Reading a Nanobody Interface, One Mutation at a Time

A lone phenylalanine, sitting in a loop beside helices rich in charged residues, is the most distinctive feature of this site. It belongs to an ArpU family phage packaging/lysis transcriptional regulator from Listeria, of which the sequence shown may be one domain. The binder is a nanobody, a single antibody domain that makes contact largely through three loops, CDR1 to CDR3. Every structure and every effect on binding described here is computed, not measured.

Target: MEQLLPNVADIQYMPTVRAFKRLIESYQLQRKYEKFDKWPAVLSDYQLADDGCDPFGLGRTINQLDPLFREIIIKSFFYKKQDIAVMYDLPYEIAQFKRLKKKAVIEVAALLEIVVLKQA

Starting binder: EVQLVESGGGLVQPGGSLRLSCTASGMDIDDQDVGWYRQAPGNQRELAATIIAGGKPIYADSVKGRFTISRDKNTVYLQMNSLKPEDTAVYYCHLIAWIRDTDFNEYWGQGTQVTVSS

Structure prediction before any mutation:
């Protein structure tokens, strides 16, 4: 059975984060050209509203995540908050938070098929 | 100087096919985002298809299954099959040239007219 996510040991994390950040820039740019706000309304449990413009399927992909991962992704990458600010409302220590954030980024990047893999 | 040159537009009957091409000069587009926007009269410019750096091709819902985007070196192609009158638009090649982490420049082609009419 083929796995939904690549093996974490095969992933270059920081290049994957860069690819994800770049996708968000392109998402916001395309929304701008179609006369939408930089991101859709953020609803309860950090679901992104369907306002008719979802470039790359980014919004519906984020909506597939666990609510905790949605919160981390939206605060970190749309609102561009530093880790300490994102953690303010969460019951995690810094090491645990960074591990959760890494998992969230890897999951969303895998669903978007933009994960950067290590060369053998 | 970065330039994007489109070709392949024209007049075609409904159900027909056209193949657009866009050749970039002045930089290598291998690690960049390149694709096609279109603008019909009276409408906003909208994404039709794009290839992001390192990712899969992405399509607007309205063209999915009918259009195929591909890249060969510095040329990007848009194969448009099963064309409909609502596909009538000016098609613009669009390049996002990444500068470092997330800074970028944008480049646009001059546009090529696609008209689908009986």
């Amino acid at each position: 059975m083929e796995q939904l996510l690549p093996n974490v040991a095969d992933i270059q994390y920081m290049p994957t984060v860069r690819a994800f950040k770049r996708l968000i820039e392109s998402y916001q740019l395309q929304r701008k050209y179609e006369k939408f706000d930089k991101w859709p309304a953020v609803l309860s449990d950090y679901q992104l509203a369907d306002d008719g413009c979802d470039p790359f399927g980014l919004g519906r992909t984020i909506n597939q995540l666990d609510p905790l991962f949605r919160e981390i992704i939206i605060k970190s990458f749309f609102y561009k908050k530093q880790d300490i600010a994102v953690m303010y409302d969460l019951p995690y220590e810094i090491a645990q938070f960074k591990r959760l954030k890494k998992k969230a980024v890897i999951e969303v990047a895998a669903l978007l098929e933009i994960v950067v893999l290590k060369q053998a | 100087e970065v330039q994007l040159v489109e070709s392949g537009g024209g007049l075609v009957q409904p159900g027909g096919s056209l193949r657009l091409s866009c050749t970039a000069s002045g930089m290598d587009i291998d690690d960049q985002d390149v694709g096609w926007y279109r603008q019909a009269p009276g409408n906003q410019r909208e994404l039709a298809a794009t290839i992001i750096a390192g990712g899969k091709p992405i399509y607007a819902d309205s063209v999915k299954g009918r259009f195929t985007i591909s890249r060969d070196k510095n040329t990007v192609y848009l194969q448009m099959n099963s064309l409909k009158p609502e596909d009538t638009a000016v098609y613009y090649c669009h390049l996002i040239a990444w500068i470092r982490d997330t800074d970028f420049n944008e480049y646009w082609g001059q546009g090529t007219q696609v008209t689908v009419s009986s």

Numbers simply count along each chain. The phenylalanine is the target's F56. Around it lie hydrophobic residues (L23, L29, I114), positive ones (K21, R22, R60) and negative ones (E25, E34, E113). The binder's CDR2 faces F56 and E113, while its CDR3 runs along the helix carrying R22, E25 and L29. Each round mutates the current best design, called the baseline.

1. Round 1 makes the mutation I to N at position 96, in CDR3. Once it is made, the binder is predicted to grip the target far more loosely than the baseline does, so the baseline stays. I96 packs against the target's S26 and L29. With N96 the model finds no placement it can trust, so no new contacts can be read. A likely reason is that a polar amide is a poor partner for L29.

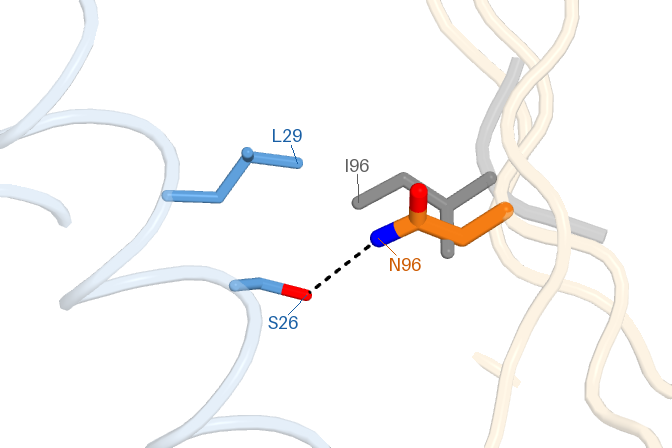
I96N in close-up with the target's S26 and L29; the old side chain is gray, the new one orange and the target blue. These views use one predicted model apiece and draw its polar contacts as dashes; the description keeps to bonds found in a majority of the models.

2. Round 2 makes the mutation I to L at position 58, in CDR2. The interface with the target is predicted to be about as stable as before, and the baseline is kept. I58 rests on the target's F56, and L58 does the same. The two side chains are equally hydrophobic and alike in size, which probably explains the small difference.

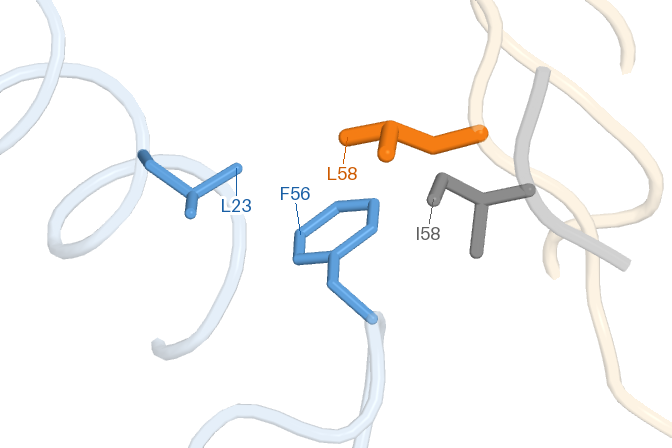
I58L in close-up, with the target's L23 and F56.

3. Round 3 makes the mutation G to L at position 55, in CDR2. The G55L variant is a drop: it is predicted to bind the target far worse. G55 itself has no lasting contact with the target, and L55 leaves the model without a dependable pose. Perhaps this part of the loop has no room for a large side chain.

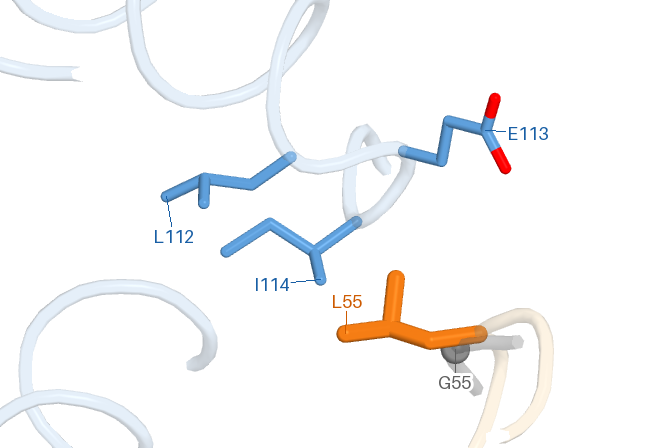
G55L laid onto the earlier design's pose, near the target's L112, E113 and I114.

4. Round 4 makes three mutations together: G to S at position 54 and K to R at position 56, both in CDR2, and E to V at position 106, in CDR3. The variant's engagement with the target is predicted to intensify, and it becomes the new baseline. R56 keeps the salt bridge K56 made with the target's E113 and adds a hydrogen bond to the backbone of L112. S54, like G54, touches nothing steadily. V106 gives up E106's hydrogen bond to Y33, but the binder's H94 now makes one, and F104 also packs on E25. The gain belongs to the set, since no mutation is tested alone.

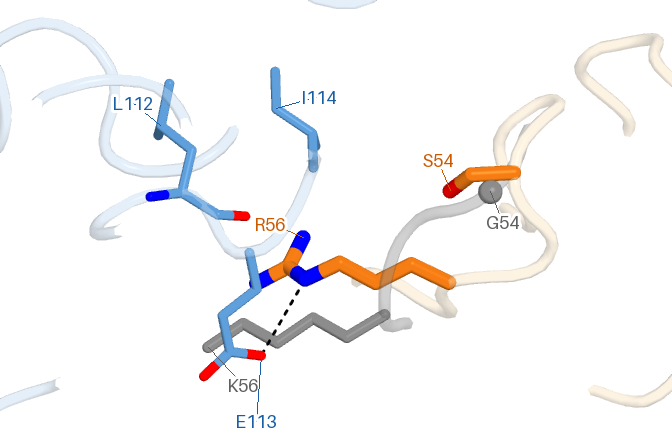
K56R and G54S in close-up, with the target's L112, E113 and I114.

5. Consider I to F at position 58, in CDR2. Relative to the baseline, the predicted affinity of this binder for the target is raised, and F58 is carried forward. I58 packs on F56 alone, whereas F58 reaches both F56 and L23. The larger aromatic ring probably covers more of this hydrophobic patch. The gain comes despite two new pairings of like charge, the binder's E46 near the target's E34 and its K64 near R60.

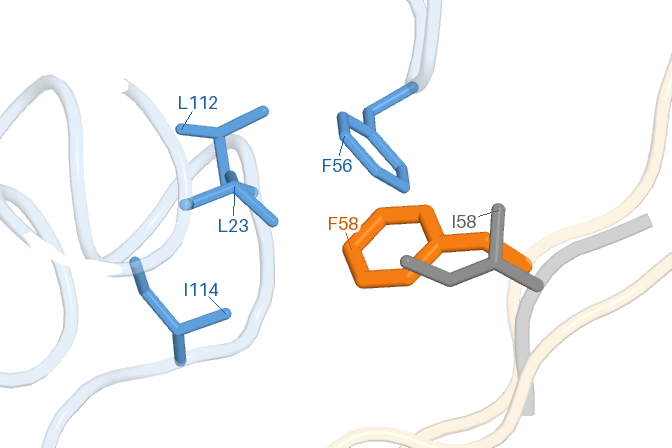
I58F in close-up, with the target's L23, F56, L112 and I114.

6. Round 6 makes the mutation F to V at position 104, in CDR3. The binder carrying it should, by prediction, bind the target far less avidly than the baseline, which stays in place. F104 packs on the target's E25 and L29, while V104 scarcely reaches either. The smaller side chain probably leaves that surface poorly covered. The binder's Q44 also loses its packing on E34.

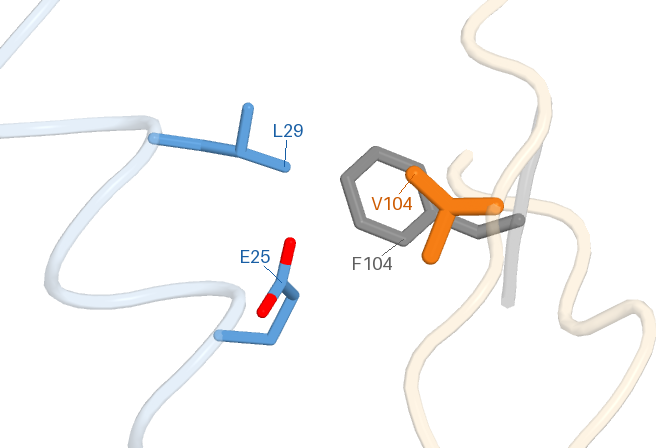
F104V in close-up, with the target's E25 and L29.

7. Round 7 makes the mutation I to L at position 52, in CDR2. Once it is made, the binder is predicted to grip the target far more loosely than the baseline does, and the mutation is discarded. I52 only grazes the target's L23 and I114. In the new model the binder sits elsewhere, with L52 just brushing P91. I and L are so alike in size and polarity that the contacts do not explain so large an effect.

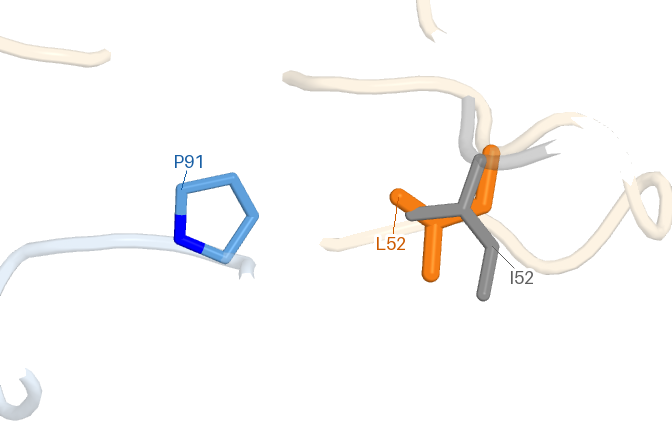
I52L, with the old binder laid onto the new pose, near the target's P91.

8. Round 8 makes the mutation D to P at position 101, in CDR3. The interface with the target is predicted to be far less stable than before, and D101 is retained. The backbone of D101 hydrogen-bonds to the target's R22. With P101 the model commits to no reliable pose. One plausible factor is the loss of a negative charge close to the positive R22.

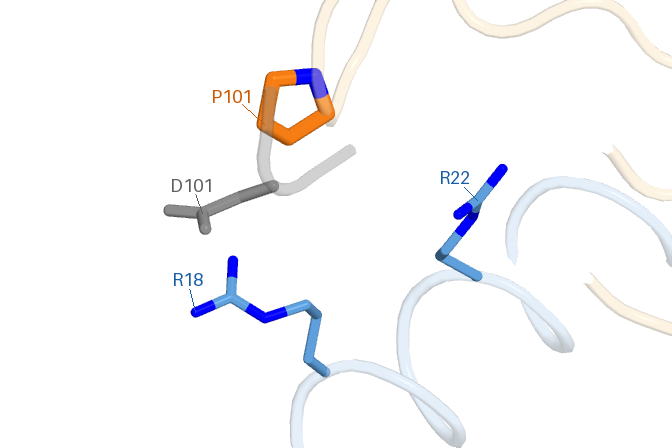
D101P in close-up, with the target's R18 and R22.

9. Round 9 makes the mutation T to E at position 50, in CDR2. The T50E variant is a drop: predicted binding to the target is far worse. T50 makes only slight contact with the target's F56, and E50 yields no pose worth trusting. A charged side chain probably sits badly beside the hydrophobic F56.

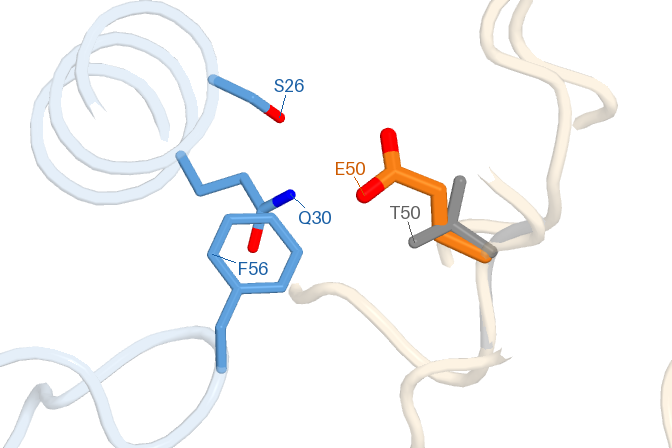
T50E laid onto the earlier design's pose, near the target's S26, Q30 and F56.

10. Round 10 makes the mutation F to L at position 58, in CDR2. The variant's engagement with the target is predicted to fade, plainly though not drastically, and F58 stays. L58 still packs on the target's F56 but loses L23, the contact that arrived with F58. The smaller, non-aromatic side chain probably covers less of the patch.

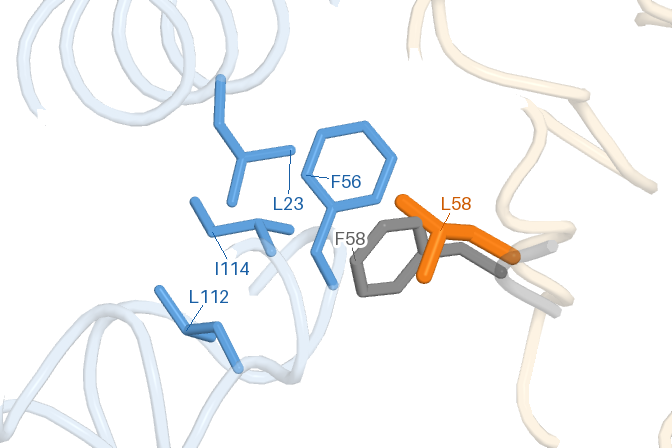
F58L in close-up, with the target's L23, F56, L112 and I114.

11. Consider D to H at position 101, in CDR3. Relative to the baseline, the predicted affinity of this binder for the target is greatly lowered, and the mutation is not kept. The backbone hydrogen bond from position 101 to the target's R22 disappears, H101 finds no steady contact, and the whole binder shifts. As with P101, the negative charge near R22 is gone, which may contribute.

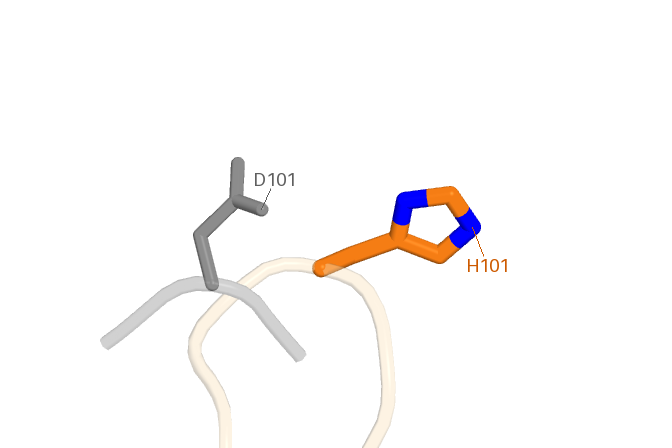
D101H, with the old binder laid onto the new pose; no target residue lies close enough to be drawn.

12. Round 12 makes the mutation V to D at position 106, in CDR3. The binder carrying it should, by prediction, bind the target about as avidly as the baseline, which is kept. V106 hardly meets the target's L29 and Y33, whereas D106 hydrogen-bonds to Y33. At the same time, the binder's H94 loses its own hydrogen bond to Y33. One polar contact seems to stand in for the other, leaving little net change.

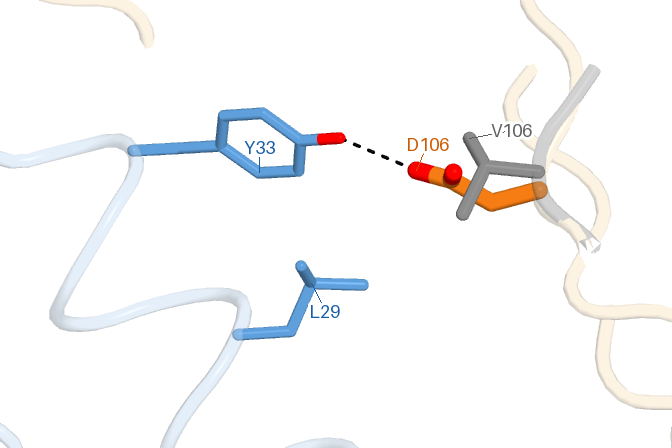
V106D in close-up, with the target's L29 and Y33.

13. Round 13 makes the mutation F to W at position 58, in CDR2. Once it is made, the binder is predicted to grip the target far more loosely than the baseline does, so F58 remains. W58 keeps its packing on the target's F56 but loses L23, and the binder shifts. Tryptophan is aromatic too, but it is probably too large for this spot.

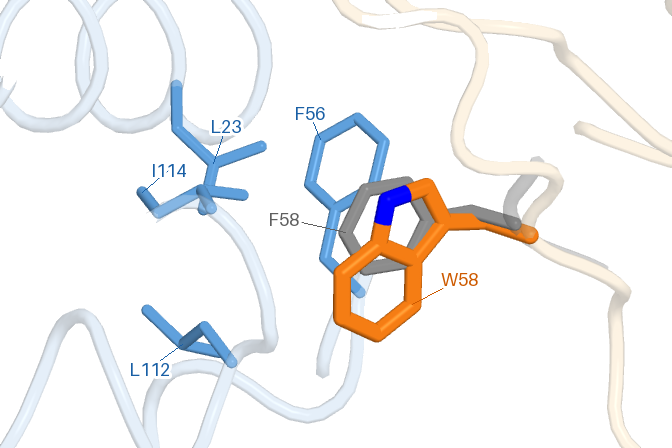
F58W in close-up, with the target's L23, F56, L112 and I114.

14. Round 14 makes three mutations together: T to N at position 50, in CDR2, with D to G at position 101 and T to H at position 102, both in CDR3. The interface with the target is predicted to be far less stable than before, and all three are dropped. The binder lands in a different place, where N50 packs on the target's P91 and H102 just grazes R99. Gone are the backbone hydrogen bond to R22 and T102's packing on K21 and E25. The round cannot say which mutation does the damage.

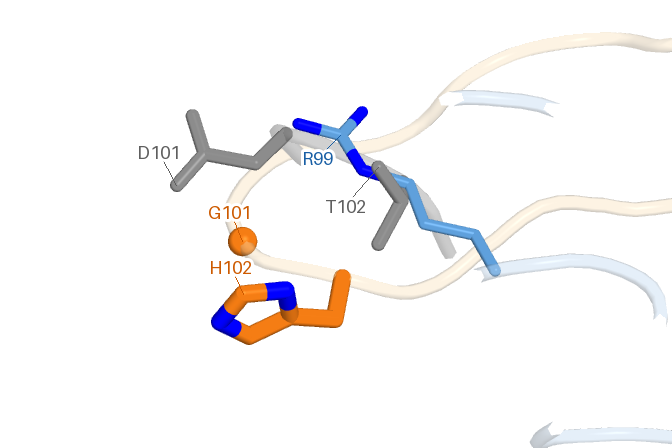
T102H and D101G, with the old binder laid onto the new pose, near the target's R99.

15. Round 15 makes the mutation H to Q at position 94, in CDR3. The H94Q variant brings no predicted gain and no predicted loss in binding, and H94 is kept. H94 packs on the target's Y33 and hydrogen-bonds to it, while Q94 makes only faint contact with Y33 and L29. The binder's I96 also loses its packing on S26 and L29. So many lost contacts would ordinarily go with a drop in predicted binding, so they do not explain the result.

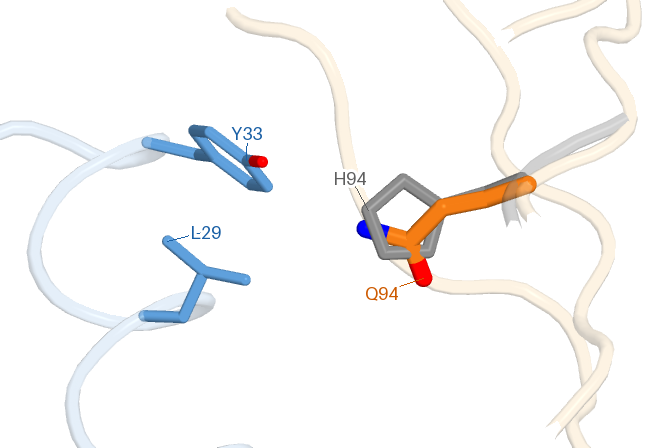
H94Q in close-up, with the target's L29 and Y33.

16. Round 16 makes the mutation S to I at position 54, in CDR2. The variant's engagement with the target is predicted to intensify, and I54 enters the baseline. S54 has no steady contact, whereas I54 packs on the target's A19, I114 and V116. All three are hydrophobic, so a hydrophobic side chain is probably a better match than a polar one.

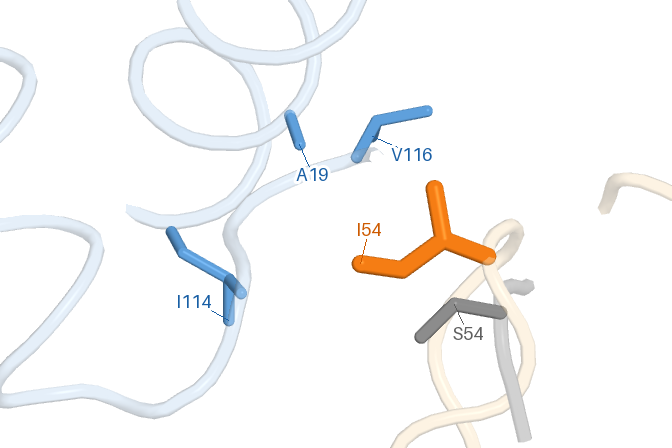
S54I in close-up, with the target's A19, I114 and V116.

This last baseline is the best design overall, and its predicted binding is far better than that of the starting binder. It differs from the start at positions 54, 56, 58 and 106.

Final binder: EVQLVESGGGLVQPGGSLRLSCTASGMDIDDQDVGWYRQAPGNQRELAATIIAIGRPFYADSVKGRFTISRDKNTVYLQMNSLKPEDTAVYYCHLIAWIRDTDFNVYWGQGTQVTVSS

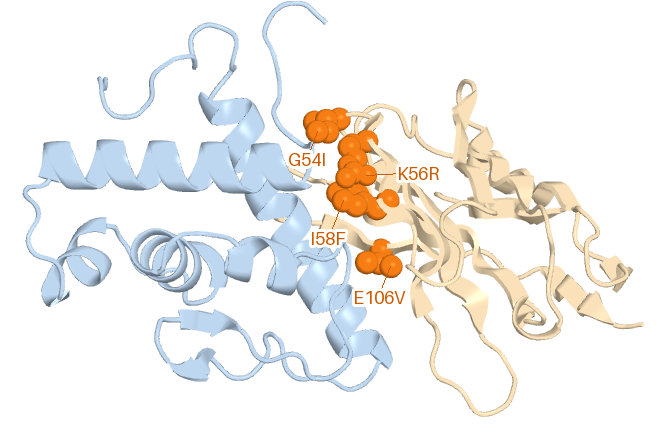
The whole final complex, target pale blue and binder pale orange, with the side chains that differ from the start shown as orange spheres.

What this target wants from a binder

The predictions favor a hydrophobic CDR2 over the patch formed by the target's A19, L23, F56, I114 and V116. Position 58 favors F: I and L cover less, and W appears too large. Position 54 favors I over S. Position 56 carries a positive charge that pairs with E113; R may improve on K, but it was tested only alongside other mutations.

In CDR3, the predictions favor a hydrophobic I at 96 and a full aromatic ring at 104, both against L29. They also favor keeping D at 101, beside K21 and R22, since every replacement tried there fares far worse, though G was tried only in company. Positions 94 and 106, near Y33, are more forgiving: Q matches H at 94, and D matches V at 106.

The predictions advise against a large side chain at 55, a negative charge at 50, and even the mild change from I to L at 52, for reasons the contacts leave partly open.